# Reading a minibinder's interface with a head-to-tail adaptor

Our target was the head-to-tail adaptor from Alphaproteobacteria.

Target sequence: MSTTIDQVEGVPASYPTTTPTVSAAVWQRLESYIAYRFTPRAVVWTVEGPGEWHPPLAPAVISKIEIWSDGAWSDITANAPDASPLGGYCLPGCGPYKFTASVGDGMTLPAIVAEAAQRLSAYMAAKPGTPGARSERIEAGSISIQRTRSESWMAAAIQNSGAADLLRNYRRV

Starting minibinder: HRRYRYRDPAGRRQLEEMERILRALGILSEEEIDELMDLFDSMMEETGDRRMVRNFFMFFLSWIL

A model of the two together, with the target as the first chain:
């Protein structure tokens, strides 16, 4: 199987416009947990073959493909590796290859997805504290008791709930 | 009690599993769980995209845990 050994993601000019506004910080955090990009940005991937490769981010439009040969990048866009039916390439050799892409072009954000970002953003704002910290939800208690959600507590809760099995099922999509 | 609108059995099973996870974590009120599951149900119905719904669920979890 191929291996993506480097990803250089550019900063987009904007994030989706919503009413009420979802901040850029929220969009940036959301994008760190999902493979979808909602507005255009440049991305460059370095990939070691052989094997099938799919862009790790979607939607992706590849504009240039290069292969490392004789100490330089050689443009092979006109003689690209065979396309995969599932939206990638079948790389015939080890490369490495460099894929220059634009990600997030032409994305039509469904209204319900925009609403989800808005509502989840509102939930996060109503639960005061830093991201990943929930001490202020329980300000009636003492700071020293801080219903802390340490990483070990979270791991145990996920494991005991059966959530680890659910998350495992979703990893392979 | 709860009946999800989305007709695809795989999508319904996913929503039911998500609800079970939220309840088992024990950090959300019943009202909060209901509101969140209404949102995810609507999202599943409108998009038909189980992966996108899962990704938003995981995003939400990353913020509350």

Every structure and every claim about binding here came from computational prediction, not from measurement.

## 1. Q14M+E32I+L39R+F60Y

Let's begin with the starting design as the baseline, our best so far. Its Gln14 grazed target Tyr170, and Glu32 formed a salt bridge with target Lys127. Leu39 lay against the target's Ala116, Arg119 and Leu120, and Phe60 against its Leu120 and Tyr123.

With these replacements, the modelled complex seemed far more loosely bound, so the baseline stood. No reliable pose emerged. One suspect was the binder's Arg39, a positive charge on a greasy patch beside target Arg119.

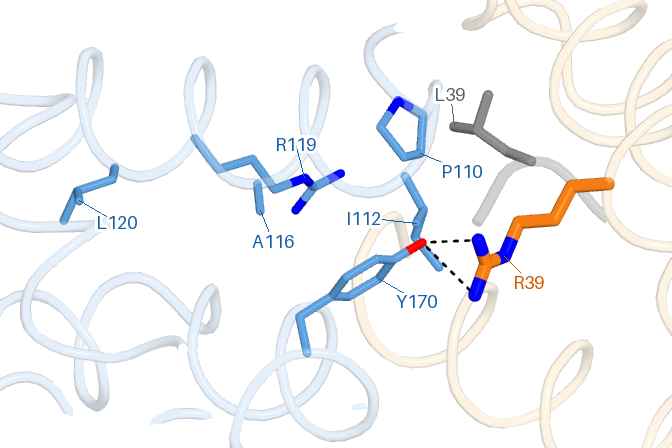
L39R near target Ala116, Arg119 and Leu120, with the old side chain gray, the new one orange and target residues blue. The close-ups each come from a single predicted structure, whose polar contacts are dashed; only those that persist from model to model count as bonds in the text.

## 2. L28E+E35A+L39V+N55G

The binder's Leu28 had no stable contact, while Glu35 hydrogen-bonded to target Arg119 and Tyr123. Leu39 covered the patch we just saw, and Asn55 rested on target Ile34.

This mutant's predicted affinity rose far above the baseline, and it became the new baseline. The pose shifted: Val39 kept its patch, Ala35 kept only the backbone bond to target Arg119, and Glu28 found no partner. Binder Asp38 gained a salt bridge to that arginine, while Phe56 reached target Ile34 and Phe60 target Met124. Smaller side chains may have let the helices settle closer, though no single replacement could be credited.

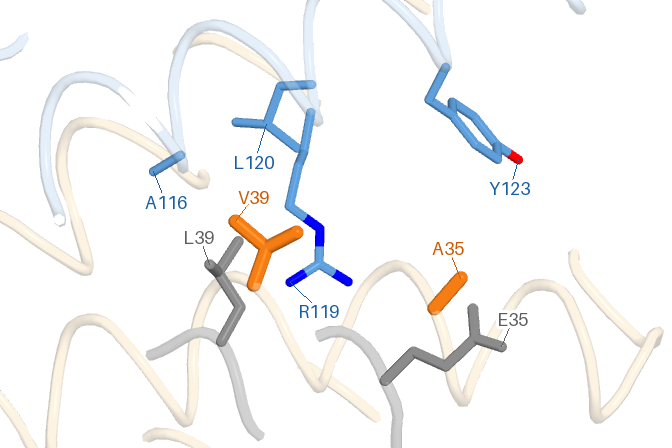
L39V and E35A with target Ala116, Arg119, Leu120 and Tyr123.

## 3. E28L+F59Q+S62W+W63Y

Binder Glu28 was unpaired, but Phe59 nestled among the target's Val26, Arg29, Leu30, Tyr33 and Met124. Ser62 hydrogen-bonded to target Arg29 and Tyr33, and Trp63 leaned on target Arg29 and Met124.

In this mutant, predicted recognition of the target was much poorer than in the baseline. The binder found no convincing placement. Polar glutamine probably suited Phe59's largely hydrophobic pocket badly, and tryptophan could not reproduce serine's side-chain bonding.

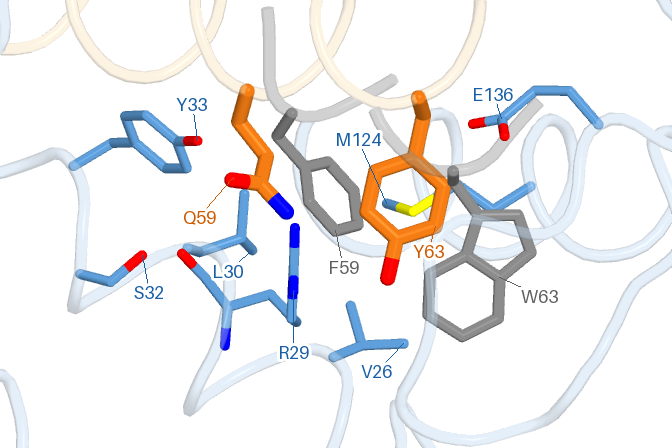
F59Q and W63Y with target Val26, Arg29, Tyr33 and Met124.

## 4. L36V+F59L+I64W+L65I

Here binder Leu36 touched target Tyr123, and Phe59 filled its pocket. At the tail, Ile64 made a backbone hydrogen bond to target Arg149, and Leu65 met target Met154.

Upon these replacements, the complex was predicted to form far less readily, with no dependable pose. All the new residues were hydrophobic, so shape probably mattered: leucine lacks phenylalanine's broad, flat face.

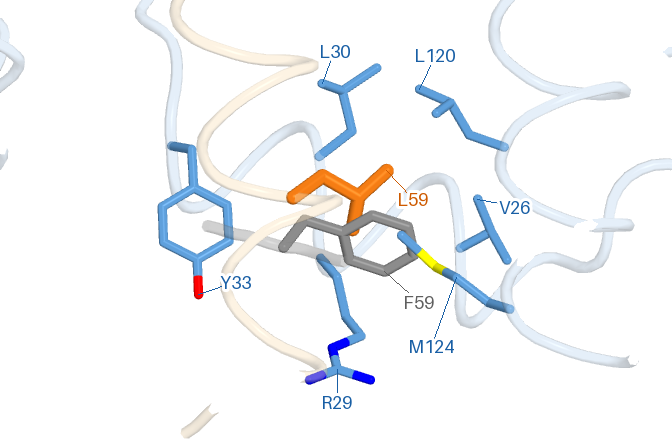
F59L among target Val26, Leu30, Tyr33 and Met124.

## 5. A24V+A35K+I64Q

Binder Ala24 had no lasting contact. Ala35 and Ile64 made backbone hydrogen bonds to target Arg119 and Arg149, respectively.

Set against the baseline, this mutant was predicted to bind far worse, and its position was unresolved. Backbone bonds need no particular side chain, so those contacts explained little. Perhaps target Arg119 repelled the new Lys35.

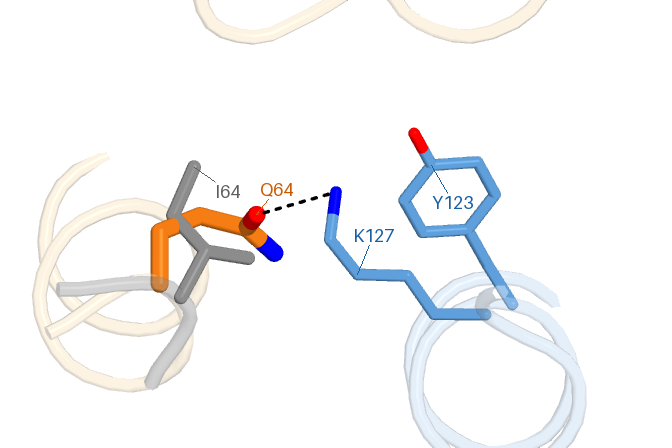
I64Q with target Tyr123 and Lys127.

## 6. A24N+E32M+G55L

Again binder Ala24 was free of steady contacts. Glu32 paired with target Lys127, and Gly55 just brushed target Tyr33 and Ile34.

Once the binder took on these replacements, its expected engagement was severely impaired. Without a trustworthy pose we could only guess, but leucine may have crowded a spot where glycine allowed a close approach.

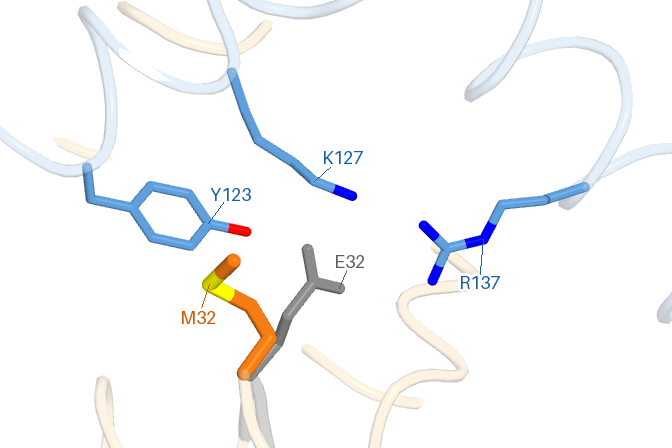
E32M, laid onto the earlier pose, with target Tyr123 and Lys127.

## 7. E17V+I27L+M43S

Binder Glu17 skimmed target Gly162 and Ala163, and Ile27 skimmed target Tyr123 and Arg134. Met43 sat more firmly on target Ala116.

With these replacements, the computed complex seemed much more loosely bound and had no clear arrangement. Short, polar serine may have left the nonpolar surface beneath Met43 uncovered.

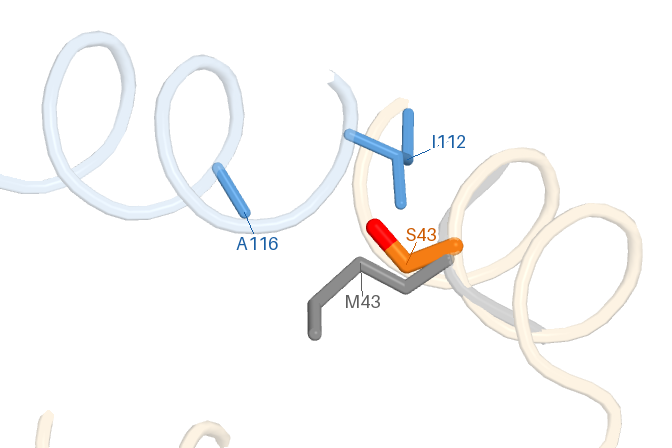
M43S, laid onto the earlier pose, with target Ile112 and Ala116.

## 8. E32K+R54N+L61V

Binder Glu32 held its salt bridge to target Lys127, Arg54 lightly touched target Asn169 and Tyr170, and Leu61 had no regular partner.

This mutant's predicted affinity sank below the baseline. In a shifted pose, Asn54 packed against target Tyr170 and Val61 against target Met154, while Lys32 only grazed target Tyr123. Putting a positive charge near target Lys127 plausibly outweighed the new packing.

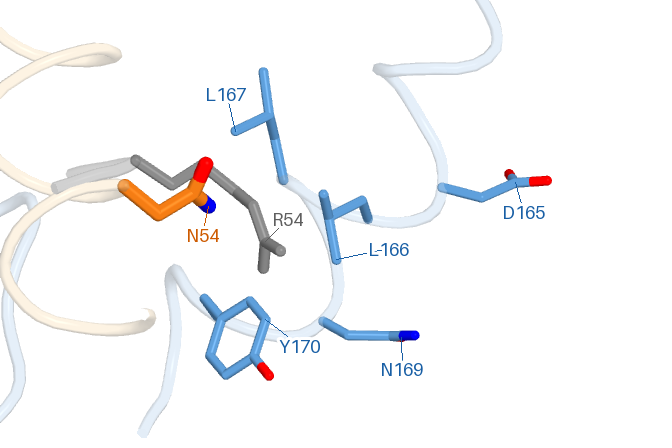
R54N with target Leu166, Asn169 and Tyr170.

## 9. G26D+I27D+S29D

Now consider the loop after the binder's first helix. Gly26 and Ser29 made no steady contacts, and Ile27 only glanced off target Tyr123 and Arg134.

Here, predicted recognition was far poorer than in the baseline. Asp29 did form a salt bridge with target Lys127, but the pose moved. Binder Ala35 and Asp38 lost their bonds to target Arg119, and Val39 left target Leu120. The crowded negative charges, or the loss of flexible glycine, may have reshaped the loop and displaced the second helix.

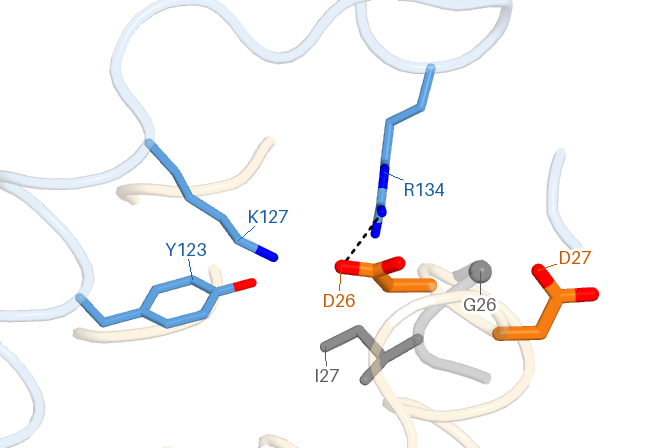
G26D and I27D, with the old binder laid onto the new pose, near target Tyr123, Lys127 and Arg134.

## 10. E32D+V39Q+E46D+F56L

Binder Glu32 paired with target Lys127, Val39 covered its patch, and Glu46 touched target Ile112. Phe56 sat among the target's Leu30, Ile34, Val113, Ala116, Ala117 and Leu120.

Upon these replacements, the modelled complex formed much less readily, and no credible pose appeared. Leucine probably underfilled that broad pocket, while glutamine brought polarity to the greasy patch next door.

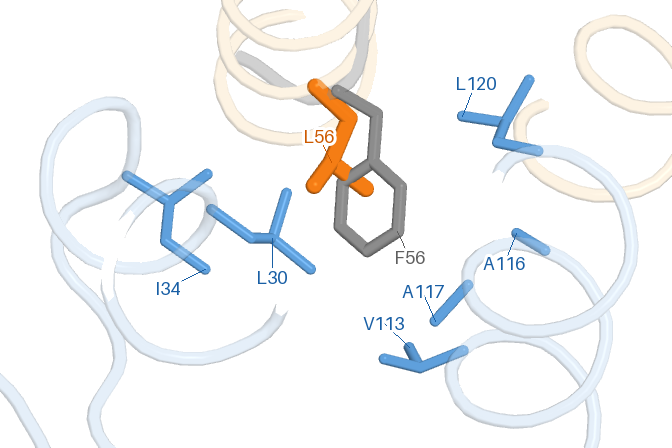
F56L, laid onto the earlier pose, among target Leu30, Ile34, Val113 and Leu120.

## 11. L36A+V39L+G55D

Binder Leu36 rested on target Tyr123, Val39 on target Ala116, Arg119 and Leu120, and Gly55 lay close to target Tyr33 and Ile34.

Compared with the baseline, predicted binding was far worse. Asp55 hydrogen-bonded to the backbone of target Ala35, but binder Ala36 lost contact and Leu39 missed target Leu120. The salt bridges to target Arg119 and Lys127 both broke. Extra bulk at positions 39 and 55 may have levered the binder into this shifted pose.

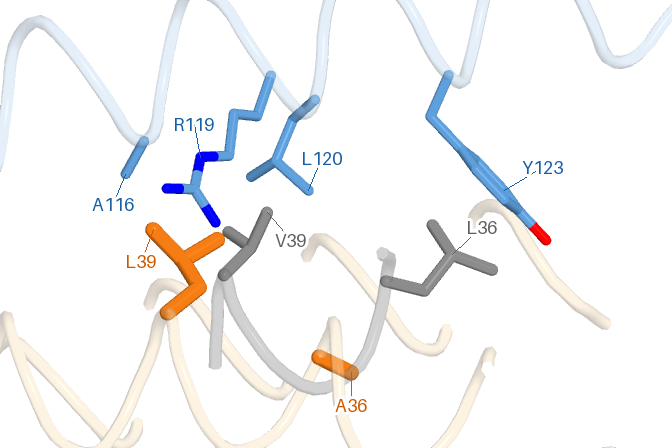
V39L and L36A with target Ala116, Arg119, Leu120 and Tyr123.

## 12. F40W+F56M+F59L

Next came three binder phenylalanines. Phe40 touched target Leu120, while Phe56 and Phe59 occupied neighboring pockets around target Leu30.

With this set in place, expected engagement was badly impaired, leaving no well-defined pose. Methionine and leucine probably could not fill the space as the rings had, and tryptophan may have been too large.

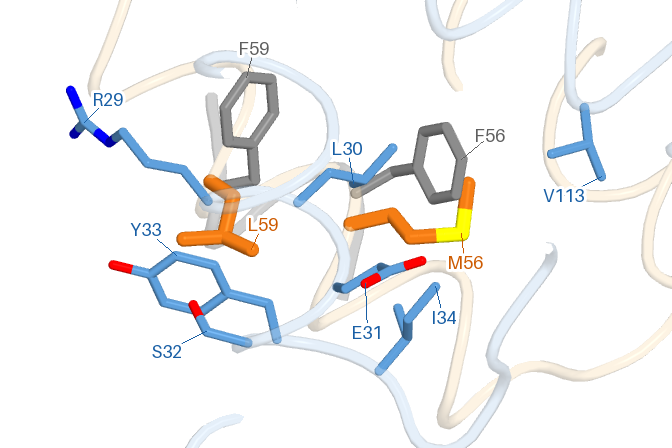
F59L and F56M, laid onto the earlier pose, near target Leu30, Tyr33, Ile34 and Val113.

## 13. A24F+E32V+L36M+F59L

Binder Ala24 had no fixed partner, Glu32 bridged to target Lys127, Leu36 met target Tyr123, and Phe59 occupied its usual pocket.

With these replacements, the predicted complex seemed far looser, and the docking was uncertain. Every mutant lacking Phe59 had now fared this way, which suggested the ring mattered, although it was never replaced alone.

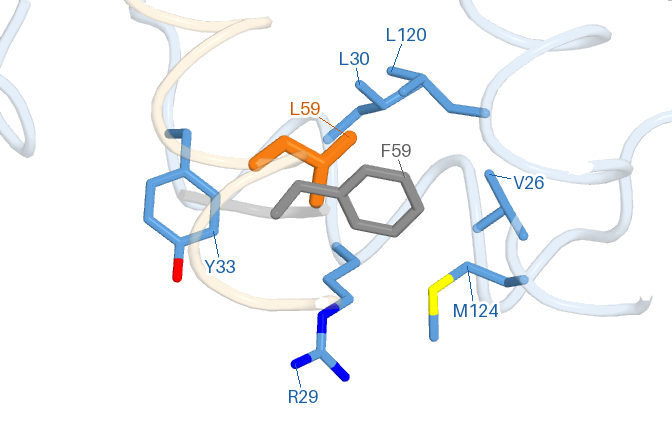
F59L with target Val26, Arg29, Leu30 and Tyr33.

## 14. M18R+S42A+F60W

Binder Met18 made no consistent contact, and Ser42 barely reached target Ile112. Phe60 fitted against the target's Leu120, Tyr123 and Met124.

This mutant's predicted affinity fell far below the baseline, with no secure pose. Tyrosine at position 60 had also accompanied a steep drop, so this site may have had little room beyond phenylalanine.

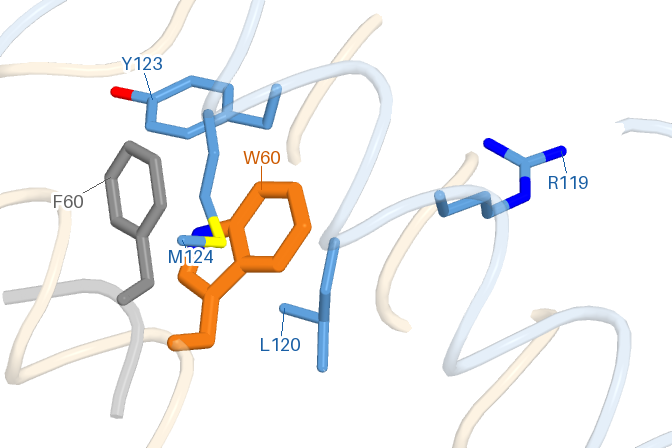
F60W with target Leu120, Tyr123 and Met124.

## 15. I27T+E32G+M58E

Binder Ile27 brushed target Tyr123 and Arg134, Glu32 paired with target Lys127, and Met58 lay on target Tyr33 and Tyr170.

In this mutant, predicted recognition improved over the baseline, and it became the new baseline. Gly32 gave up the salt bridge, but notice binder Glu28: previously idle, it now paired with target Lys127 and both hydrogen-bonded to and packed against target Tyr123. Thr27 grazed that lysine, and Glu58 stayed on target Tyr33. Glycine may have given the loop room to bring Glu28 in, though the three replacements were never separated.

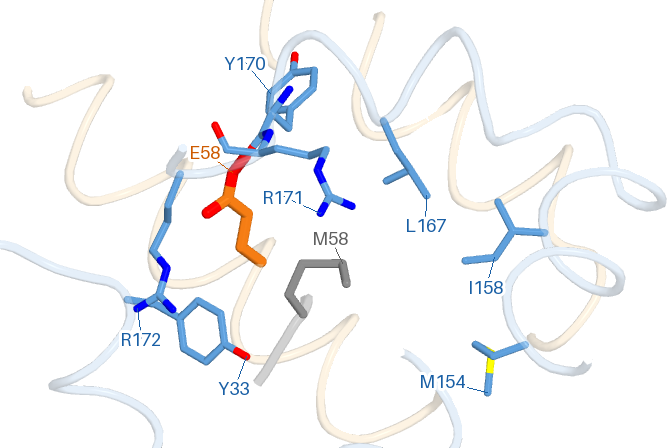
M58E with target Tyr33, Tyr170, Arg171 and Arg172.

## 16. I21F+L36A+V39L+E58M

In this baseline, binder Ile21 touched target Tyr170, Leu36 target Tyr123, and Glu58 target Tyr33. Val39 still covered its patch.

Upon these replacements, the complex was expected to form far less readily. As the pose shifted, Phe21 and Met58 both gained hydrophobic contacts around target Leu167. Yet Ala36 lost target Tyr123, and binder Asp38 lost its salt bridge to target Arg119, as in the earlier mutant containing L36A+V39L. Packing elsewhere apparently could not compensate for unseating the second helix.

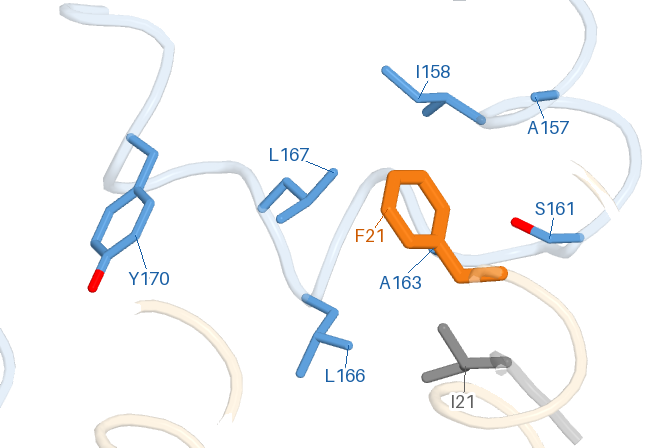
I21F with target Ile158, Ser161, Ala163 and Leu167.

## 17. L25A+L36I+L65G

Binder Leu25 rested on target Ala163, Leu36 on target Tyr123, and Leu65 on target Met154 and Ile158.

Relative to the baseline, the prediction for binding was far worse. Ile36 kept its contact, but Ala25 and Gly65 made only faint ones. Trimming two leucines probably uncovered a useful hydrophobic edge of the target.

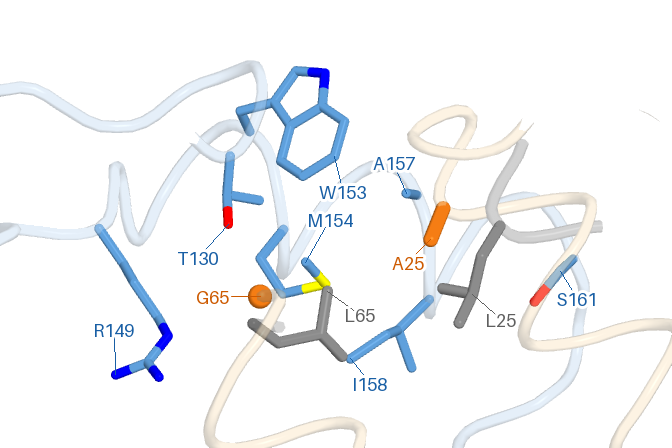
L65G and L25A with target Trp153, Met154, Ala157 and Ile158.

## 18. L25A+E45I+L65G

Binder Leu25 and Leu65 covered that same edge, at target Ala163, Met154 and Ile158, while Glu45 had no steady contact.

When the binder took on these replacements, its predicted engagement was greatly impaired. Ala25 and Ile45 found no stable partners, and Gly65 only skimmed target Trp153. The pose shifted, separating binder Asp38 from target Arg119 and Val39 from target Leu120. A second large drop with L25A+L65G pointed to that pair, without telling us which leucine mattered more.

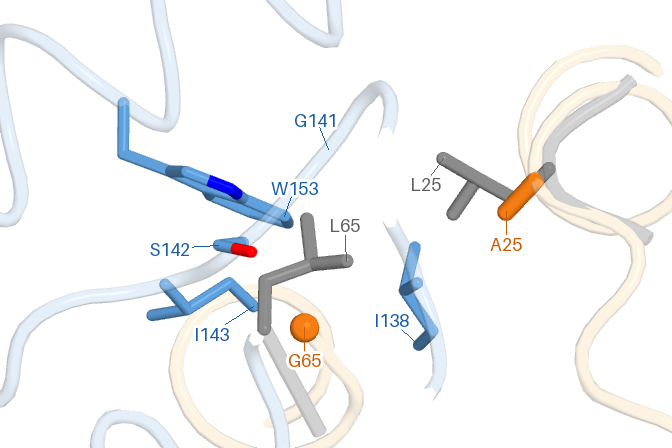
L65G and L25A, with the old binder laid onto the new pose, near target Ile138, Ile143 and Trp153.

## What this target wants

The best design was mutant 15, carrying I27T+L28E+E32G+E35A+L39V+N55G+M58E. It had a confidently modelled interface and was predicted to bind far better than the start.

Final sequence: HRRYRYRDPAGRRQLEEMERILRALGTESEEGIDALMDVFDSMMEETGDRRMVRGFFEFFLSWIL

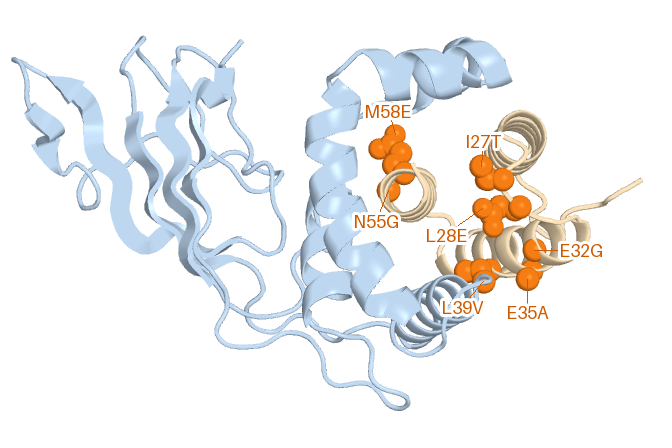
The final complex, with the target pale blue, the binder pale orange and side chains that differ from the start as orange spheres.

So what did the predictions favor? At the center, they favored binder Phe56, Phe59 and Phe60, supported by Trp63, on the hydrophobic surface around target Leu30, Leu120 and Met124. Alongside, they favored compact Val39, nonpolar Leu36 and Met43, and tiny Gly55. At the edge, Leu25 and Leu65 covered target Ala163, Met154 and Ile158. Acidic side chains completed the fit, with binder Asp38 facing target Arg119 and Glu28 facing target Lys127.

The predictions disfavored resizing the central rings, putting polar residues at binder position 39, trimming both edge leucines, and placing lysine near the target's positive charges. Because replacements always came in groups, these preferences remained inferences. Still, added contacts did not pay off when the binder's second helix lost its hold on target Arg119.